# Shaping a nanobody against a plasmid maintenance killer protein

The target is the plasmid maintenance system killer protein from Actinomycetes.

Target sequence: MRVLFENEELQRAAEDPSYKPKRWSSDILKAYRRKIQFLRSAADERDLRALRSLNLEQLKGDRFGTSSIRLNKQYRLILKFLTEEDGRVVVVIELVDYH

Starting nanobody, numbered sequentially rather than by an antibody scheme: QVQLVESGGGSVQAGGSLRLSCAASGSTSGIREMAWFRQAPGKGREGVAVIGDGSTYNDAVKGRFTISQDNAKNTLYLQMNSLKPEDTAMYYCAAEAIIEARRGSGILTFEEYWGQGTQVTVSS

In silico complex, binder last:
Amino acid sequence: MRVLFENEELQRAAEDPSYKPKRWSSDILKAYRRKIQFLRSAADERDLRALRSLNLEQLKGDRFGTSSIRLNKQYRLILKFLTEEDGRVVVVIELVDYH
Amino acid sequence: QVQLVESGGGSVQAGGSLRLSCAASGSTSGIREMAWFRQAPGKGREGVAVIGDGSTYNDAVKGRFTISQDNAKNTLYLQMNSLKPEDTAMYYCAAEAIIEARRGSGILTFEEYWGQGTQVTVSS
Repeated sequence: MRVLFENEELQRAAEDPSYKPKRWSSDILKAYRRKIQFLRSAADERDLRALRSLNLEQLKGDRFGTSSIRLNKQYRLILKFLTEEDGRVVVVIELVDYH
Repeated sequence: QVQLVESGGGSVQAGGSLRLSCAASGSTSGIREMAWFRQAPGKGREGVAVIGDGSTYNDAVKGRFTISQDNAKNTLYLQMNSLKPEDTAMYYCAAEAIIEARRGSGILTFEEYWGQGTQVTVSS
């Protein structure tokens, strides 16, 4: 899928090898970049659902209409999916702490 | 700018039906999703149904409620069947539009629009 980002910090964390967000550990940054590459290689969310370790979920409540995938035991990525003329697109919205 | 106006709310006995409507006006070409949300007194707001590329429902309403839209008229509908007292809430129409200012840069952001709500009251 083509991967877009809600903001510049999320984009730089994925695409600038010299950039580390201040609140992220090196392990989180490594996991984040690996998941971004997987999102780029997937055709659509069906490929994400096939990988059970991602734990793709449709969110409820106030986040209804969004989805998440697992980064590790503590963090998840919030995602939105949309269709454009060139195919399915994923937008990376937020990294959240699931303590 | 998008304006959303809900209608069709009211009071009904349990087991009854209501159909909510939401008229969207203004700059509606950028809307990618429309949704119904609800909020009961003393509770957080929760999603009911979303329509965009397909339809998604809250488990509590699946099989009873149907979201639909008129493709040409910018009107969103919620058909509510087999209503229960638990469905009593203020129902809000919401729309999500893409902000196109930086699409070529790899950044895509969304803007949310909300109606004023329409009250649904289901008595036992």

Every structure and every change in binding described here is computed, not measured.

## CDR1 and CDR2 near target residues 80–88

The first variant introduces p.Gly52Glu into the starting nanobody, which serves as the template. Gly52, in CDR2, has no lasting contact with the target. The swap is strongly disfavored by the calculation. No reliable bound structure emerges, so contacts cannot explain the loss, and the result speaks only for glutamate in this sequence background.

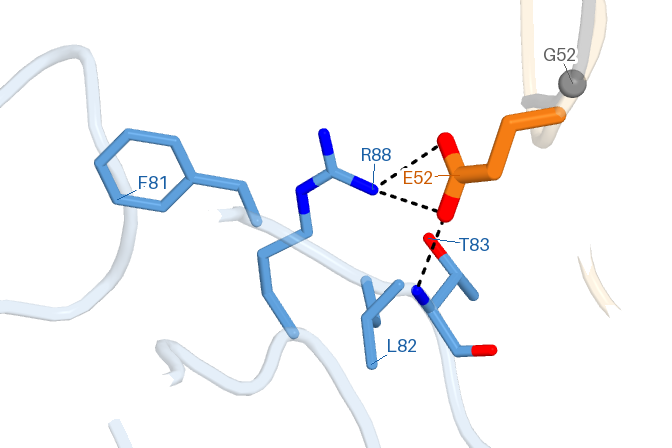
The p.Gly52Glu swap beside target Phe81, Leu82, Thr83 and Arg88, with the old residue gray, the new one orange and the target's residues blue. In every panel, a dashed line is a polar contact in that particular model; a bond that most other predictions lack is treated as absent in the text.

The next variant pairs p.Arg32Lys with p.Asp59Met. Arg32, in CDR1, hydrogen-bonds to the backbone of target Phe81 and lies near the like charge of target Lys80, while Asp59, in CDR2, grazes target Lys60. The result is a predicted loss. Lys32 trades the backbone bond for a salt bridge to target Glu84, and Met59 finds no regular partner. The lost bond may matter, but neither swap is tested alone.

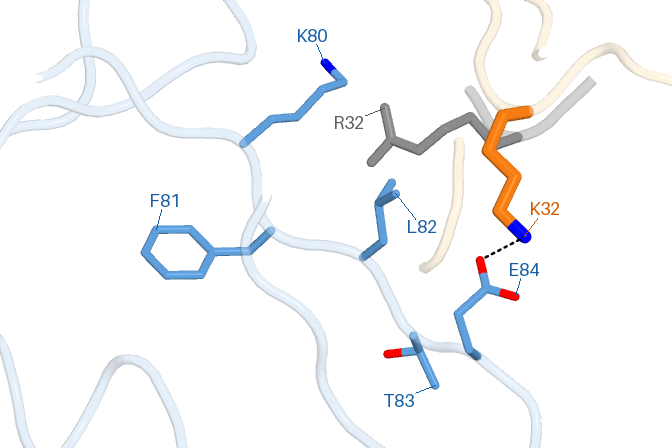
The p.Arg32Lys swap beside the target stretch from Lys80 to Glu84.

## CDR3 along the target's N-terminal strand

The swap p.Leu108Lys alters a CDR3 residue that rests against target Leu4 and Val91 and pairs its backbone with that of target Phe5. It is expected to reduce affinity greatly. The nanobody can no longer be placed with confidence, perhaps because a charged amine is costly to bury against these hydrophobic side chains.

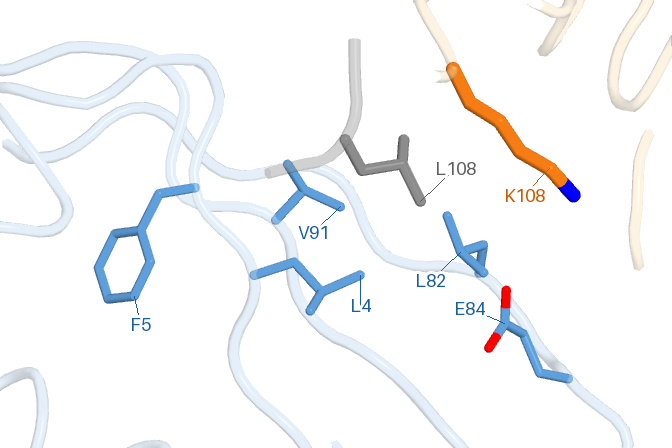
The p.Leu108Lys variant laid onto the template's pose, near target Leu4, Phe5 and Val91.

Another variant combines p.Leu108Thr, at the same site, with p.Val50Ile in CDR2, where valine lies against target Phe64. A large predicted loss follows, again without a dependable model of the complex. Threonine may be too short and polar to replace leucine, although Ile50 could also contribute.

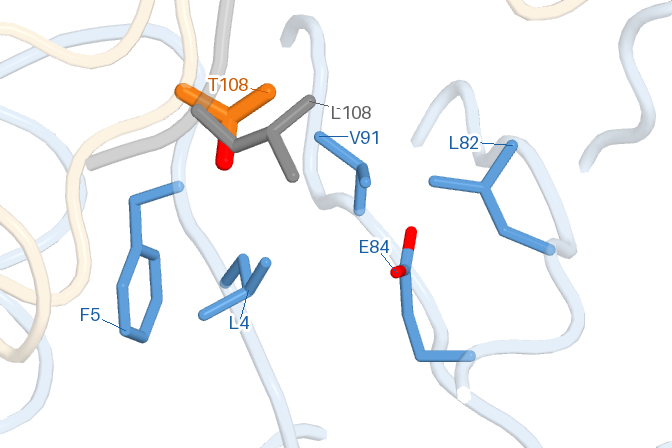
The p.Leu108Thr swap with target Leu4, Phe5, Leu82 and Val91.

Next, p.Thr109Val changes a CDR3 residue that touches target Glu6, and p.Arg32Ser replaces the arginine bonded to target Phe81. Together they are predicted to be severely damaging. With no trustworthy pose, the cause cannot be traced to either site, and the starting sequence remains the template.

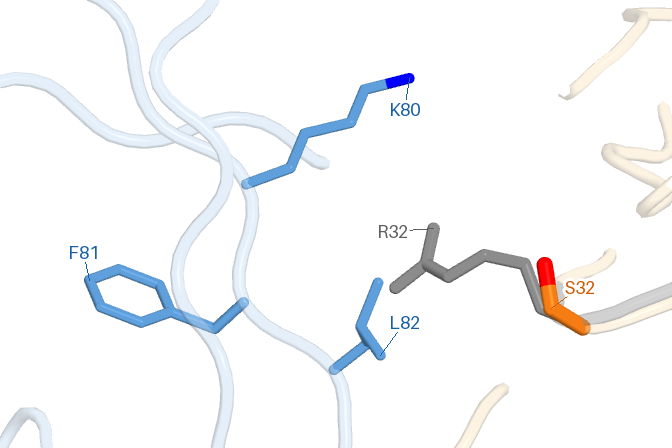
The p.Arg32Ser swap, with the variant laid onto the template's pose, near target Lys80, Phe81 and Leu82.

## The target's Asp62–Phe64 loop and nearby strands

The swap p.Glu112Arg reverses the charge of a CDR3 residue that has no consistent target contact. The calculation strongly favors it, and this variant becomes the template. Arg112 hydrogen-bonds to the backbone of target Asp62. Its long, positive side chain plausibly suits this acidic spot, donating a bond that glutamate cannot. The predicted gain comes even though binder Glu96 loses its packing and salt bridge with target Lys80, and binder Phe110 leaves target Ile93.

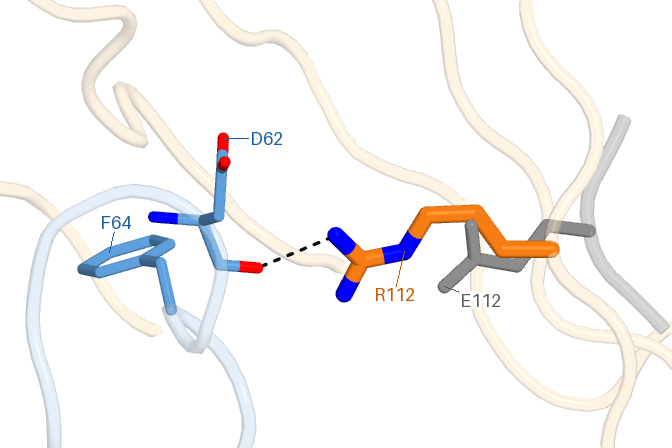
The p.Glu112Arg swap beside target Asp62 and Phe64.

The following variant carries p.Val50Thr, p.Asp53Asn, p.Thr56Ala and p.Leu108Ala. In the template's CDR2, Val50 meets target Phe64, Asp53 bonds to target Thr83 and Arg88, and Thr56 brushes target Gln58 and Phe64. Leu108 covers target Leu4, Leu82 and Val91. Affinity is expected to fall sharply. Thr50 and Ala56 keep the old contacts, but Asn53, though still bonded to target Thr83, loses the bond to its backbone and the Arg88 salt bridge. The Ala108 side chain reaches only target Leu4. Lost charge pairing and thinner hydrophobic packing are both plausible causes.

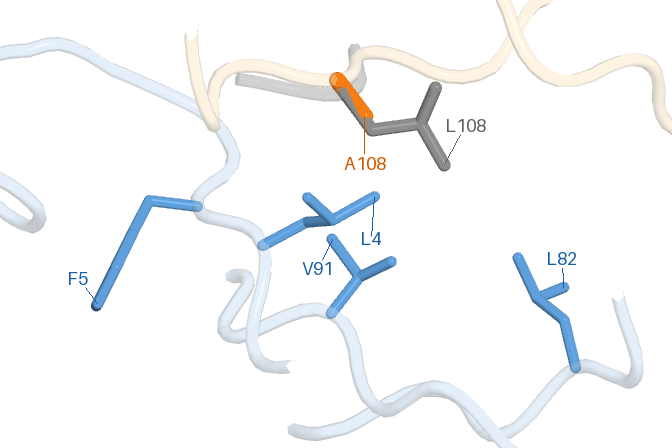
The p.Leu108Ala swap with target Leu4, Phe5, Leu82 and Val91.

Now p.Gly52Glu returns alongside p.Phe110Leu. Gly52 still has no regular partner, while Phe110, in CDR3, lies against target Lys80 and Val91. The pair is predicted to be advantageous, and both swaps enter the template. Glu52 nestles against target Leu82 and takes over two interactions from binder Asp53: the hydrogen bond to the target Thr83 backbone and the salt bridge to target Arg88. Leu110 retains contact with target Lys80. Since Glu52 alone is strongly disfavored in the starting sequence, its effect appears to depend on Arg112, Leu110 or both.

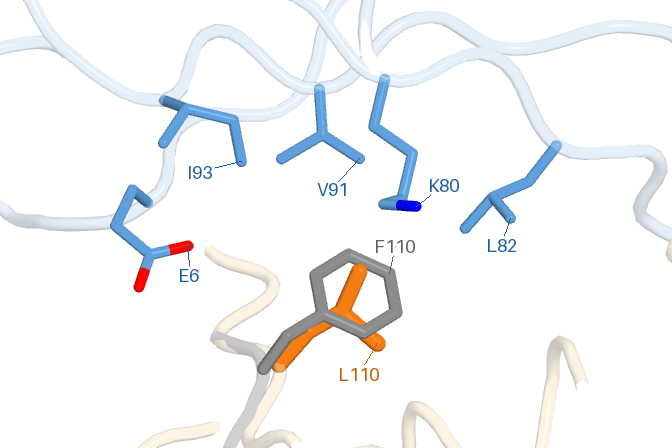
The p.Phe110Leu swap among target Glu6, Lys80, Leu82, Val91 and Ile93.

With p.Leu108Arg, arginine replaces a leucine whose side chain now rests only on target Leu4. The predicted loss is large. Arg108 keeps that contact and the backbone pairing, and forms a salt bridge with target Glu84, but it also approaches the positive charge of target Arg2. Binder Thr109 and Arg112 lose their hydrogen bonds to the target backbone. Repulsion and these disturbances probably outweigh the new ion pair.

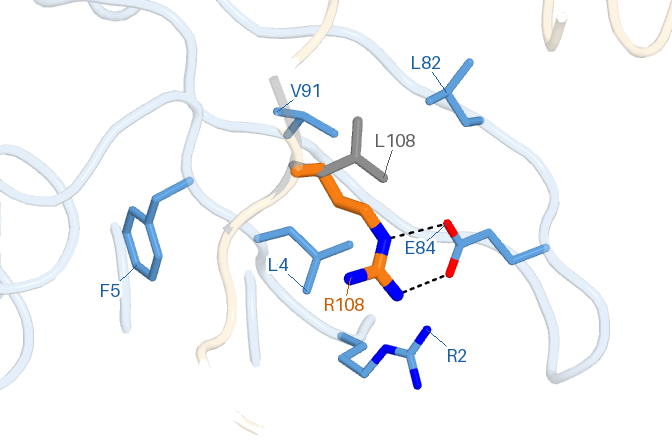
The p.Leu108Arg swap with target Arg2, Leu4, Phe5 and Glu84.

## Around target Lys80 and Thr83

The swap p.Asp53Gly removes a side chain that touches and hydrogen-bonds to target Thr83. It is predicted to be tolerated, with essentially no change, and the template keeps Asp53. Gly53 makes no lasting contact, which suggests that the aspartate contributes little once Glu52 holds target Arg88.

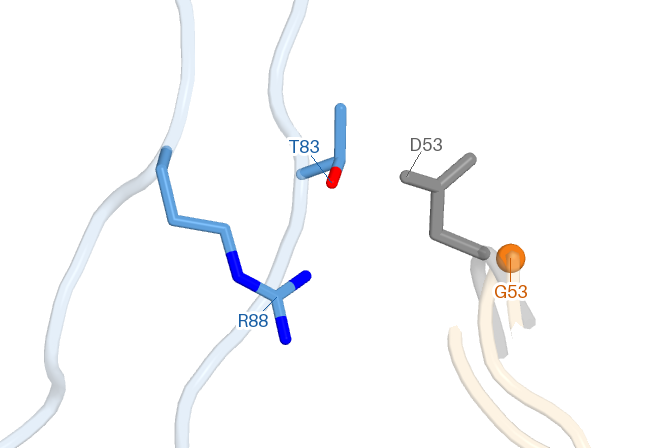
The p.Asp53Gly swap beside target Thr83 and Arg88.

A further variant joins p.Asn58Asp to p.Glu96Trp. Asn58, in CDR2, skims target Phe64, and Glu96, in CDR3, leans on target Lys80. The calculation disfavors the combination. Asp58 remains peripheral, Trp96 contacts target Gly65 and Lys80, and binder Arg112 gains a salt bridge to target Asp62. However, binder Glu52 loses its hold on target Leu82 and the Thr83 backbone. The bulky indole may shift the interface, adding contacts at the expense of more useful ones.

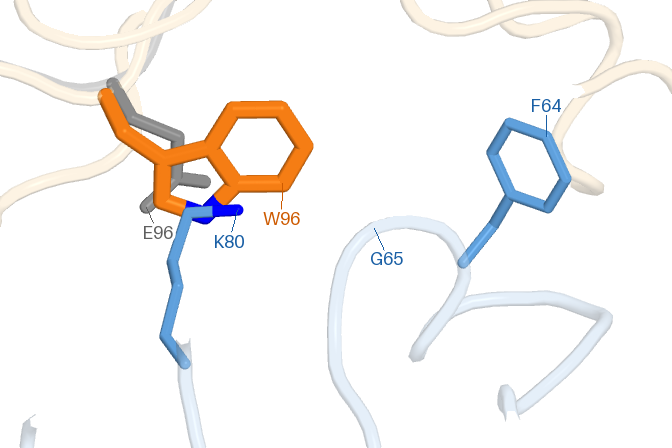
The p.Glu96Trp swap with target Phe64, Gly65 and Lys80.

The swaps p.Glu33Asp, p.Val50Phe, p.Glu52Leu and p.Asp53Ser arrive together. Glu33, in CDR1, forms a salt bridge with target Lys80, and Val50 meets target Phe64. Glu52 engages target Leu82, Thr83 and Arg88, with Asp53 also on Thr83. This set is expected to reduce affinity. Asp33 preserves its salt bridge and Phe50 extends to target Gly65, but Leu52 and Ser53 make only glancing contacts. The backbone bond between framework Gly47 and target Gly61 also disappears. The loss of these polar interactions is a likely cause.

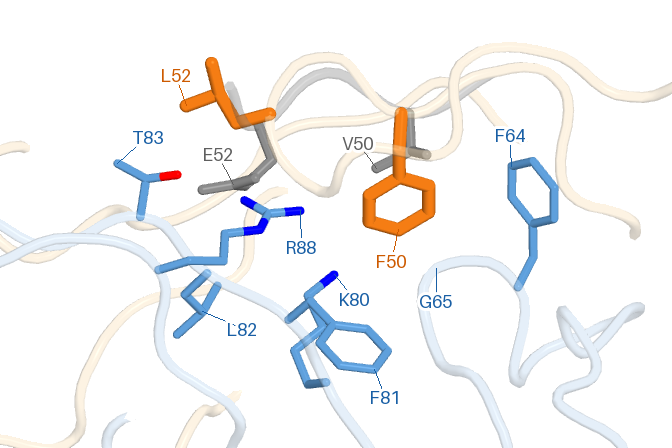
The p.Glu52Leu and p.Val50Phe swaps with target Phe64, Gly65, Leu82, Thr83 and Arg88.

Next come p.Arg32His and p.Glu52Met. Both template residues rest on target Leu82, with Arg32 forming a salt bridge to target Glu84 and Glu52 one to target Arg88. The variant is predicted to be highly damaging. His32 lies against target Lys80 and Leu82, while Met52 merely grazes target Phe81. Neither position keeps its salt bridge, and the bond to the target Thr83 backbone is gone, which may together explain the size of the effect.

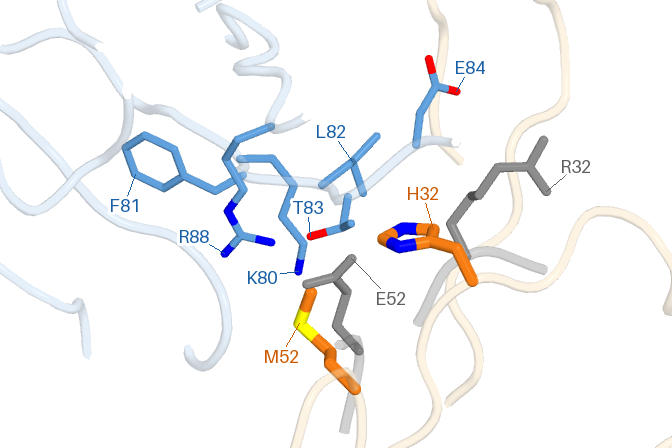
The p.Glu52Met and p.Arg32His swaps with target Lys80 through Glu84, and Arg88.

## CDR3 near target Arg2, Leu4 and Glu84

Another variant combines p.Glu52His, p.Gly106Asp, p.Leu108Phe and p.Thr109Val. Besides the glutamate paired with target Arg88, it alters Gly106 and Leu108, both bonded to the target Phe5 backbone, and Thr109, bonded to the target Glu6 backbone. It is strongly disfavored by the calculation. His52 has no steady partner, and Val109 lacks the hydroxyl and hydrogen bond of threonine. The Phe5 pairing survives, and Phe108 still touches target Leu4. Asp106 forms a salt bridge with target Arg2 but sits near the negative charge of target Glu15. Missing polar bonds and repulsion could each contribute.

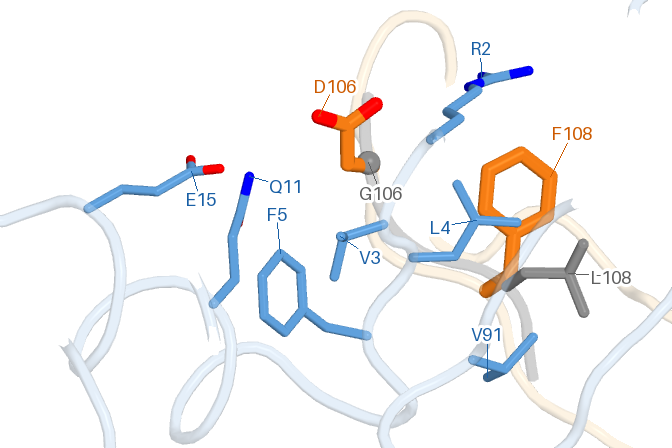
The p.Gly106Asp and p.Leu108Phe swaps with target Arg2, Leu4, Phe5 and Glu15.

The next set is p.Ser55Ala, p.Asn58Asp, p.Ala101Tyr and p.Leu108Met. Ser55 in CDR2 and Ala101 in CDR3 have no persistent contacts, Asn58 skims target Phe64, and Leu108 rests on target Leu4. The outcome is a predicted gain, and all four swaps pass into the template. Tyr101 hydrogen-bonds to target Arg2 and lies against Leu4. Met108 retains the leucine's contacts and also reaches target Glu84, while Ala55 stays clear and Asp58 touches only lightly. An aromatic ring and a flexible hydrophobic chain may cover the Leu4 patch more fully, although no single swap can be credited.

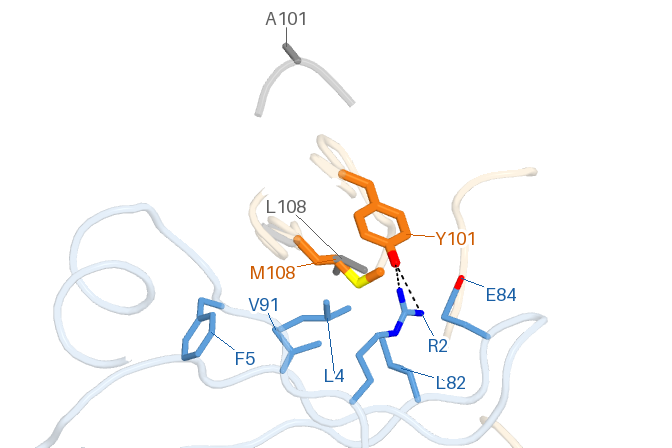
The p.Leu108Met and p.Ala101Tyr swaps with target Arg2, Leu4, Phe5 and Glu84.

The swap p.Ile98Ala shortens a CDR3 residue that only brushes target Glu84. It brings a large predicted loss and is not kept. Ala98 grazes target Leu82, and some contacts appear elsewhere, including a salt bridge from binder Glu100 to target Arg2. However, binder Tyr101 leaves target Arg2 and Leu4, and binder Glu96 no longer leans on target Lys80. Ile98 therefore probably supports the loop shape that positions its neighbors.

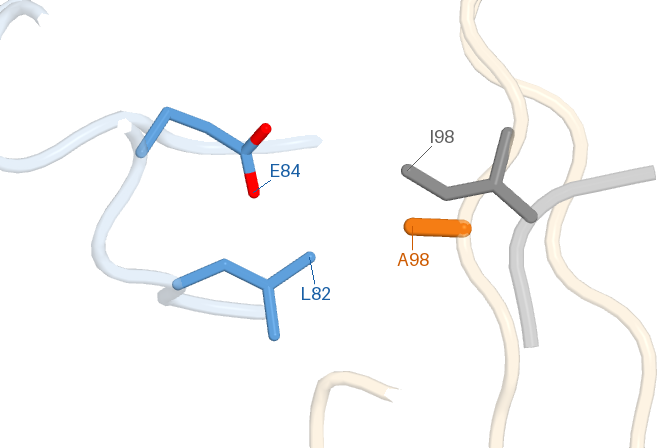
The p.Ile98Ala swap beside target Leu82 and Glu84.

## The interface as a whole

The best design carries p.Gly52Glu, p.Ser55Ala, p.Asn58Asp, p.Ala101Tyr, p.Leu108Met, p.Phe110Leu and p.Glu112Arg. The calculation strongly favors it over the starting nanobody and models its interface with confidence.

Final sequence: QVQLVESGGGSVQAGGSLRLSCAASGSTSGIREMAWFRQAPGKGREGVAVIEDGATYDDAVKGRFTISQDNAKNTLYLQMNSLKPEDTAMYYCAAEAIIEYRRGSGIMTLERYWGQGTQVTVSS

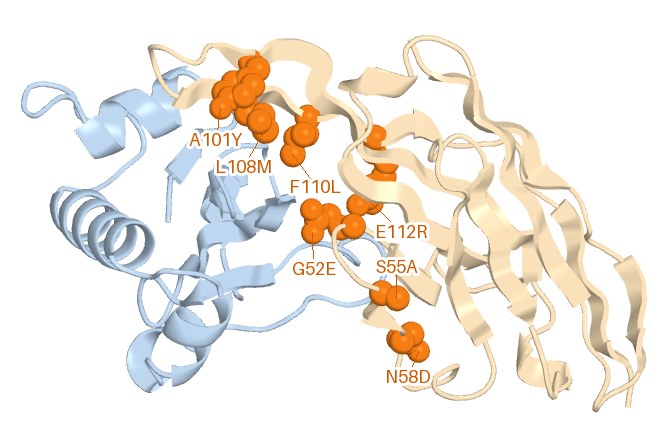
The whole final complex, with the target pale blue, the binder pale orange and side chains that differ from the start as orange spheres.

The predictions favor a binder whose residues 106 and 108 pair with the target Phe5 backbone, with methionine or leucine at 108 against target Leu4. The best design adds tyrosine at 101 beside that patch and keeps the bulky Ile98 as a likely support. At the target's Gly61–Phe64 loop, arginine at binder position 112 gives the clearest predicted gain from a single swap, while binder Phe37 and Val50 supply hydrophobic contact with target Phe64. In this background, the predictions also favor complementary charges: binder Arg32 opposite target Glu84, and binder Glu52 opposite target Arg88. With Glu52 in place, the side chain at binder position 53 appears dispensable.

The calculations argue against a positive charge at binder position 108 and against trimming Ile98 to alanine. Less certainly, because the evidence comes from combined swaps, they disfavor small residues at 108, tryptophan at 96, and replacements for Arg32, Glu52 or Thr109. An added salt bridge is not expected to enhance affinity reliably when it comes with a nearby like charge or the loss of established hydrogen bonds.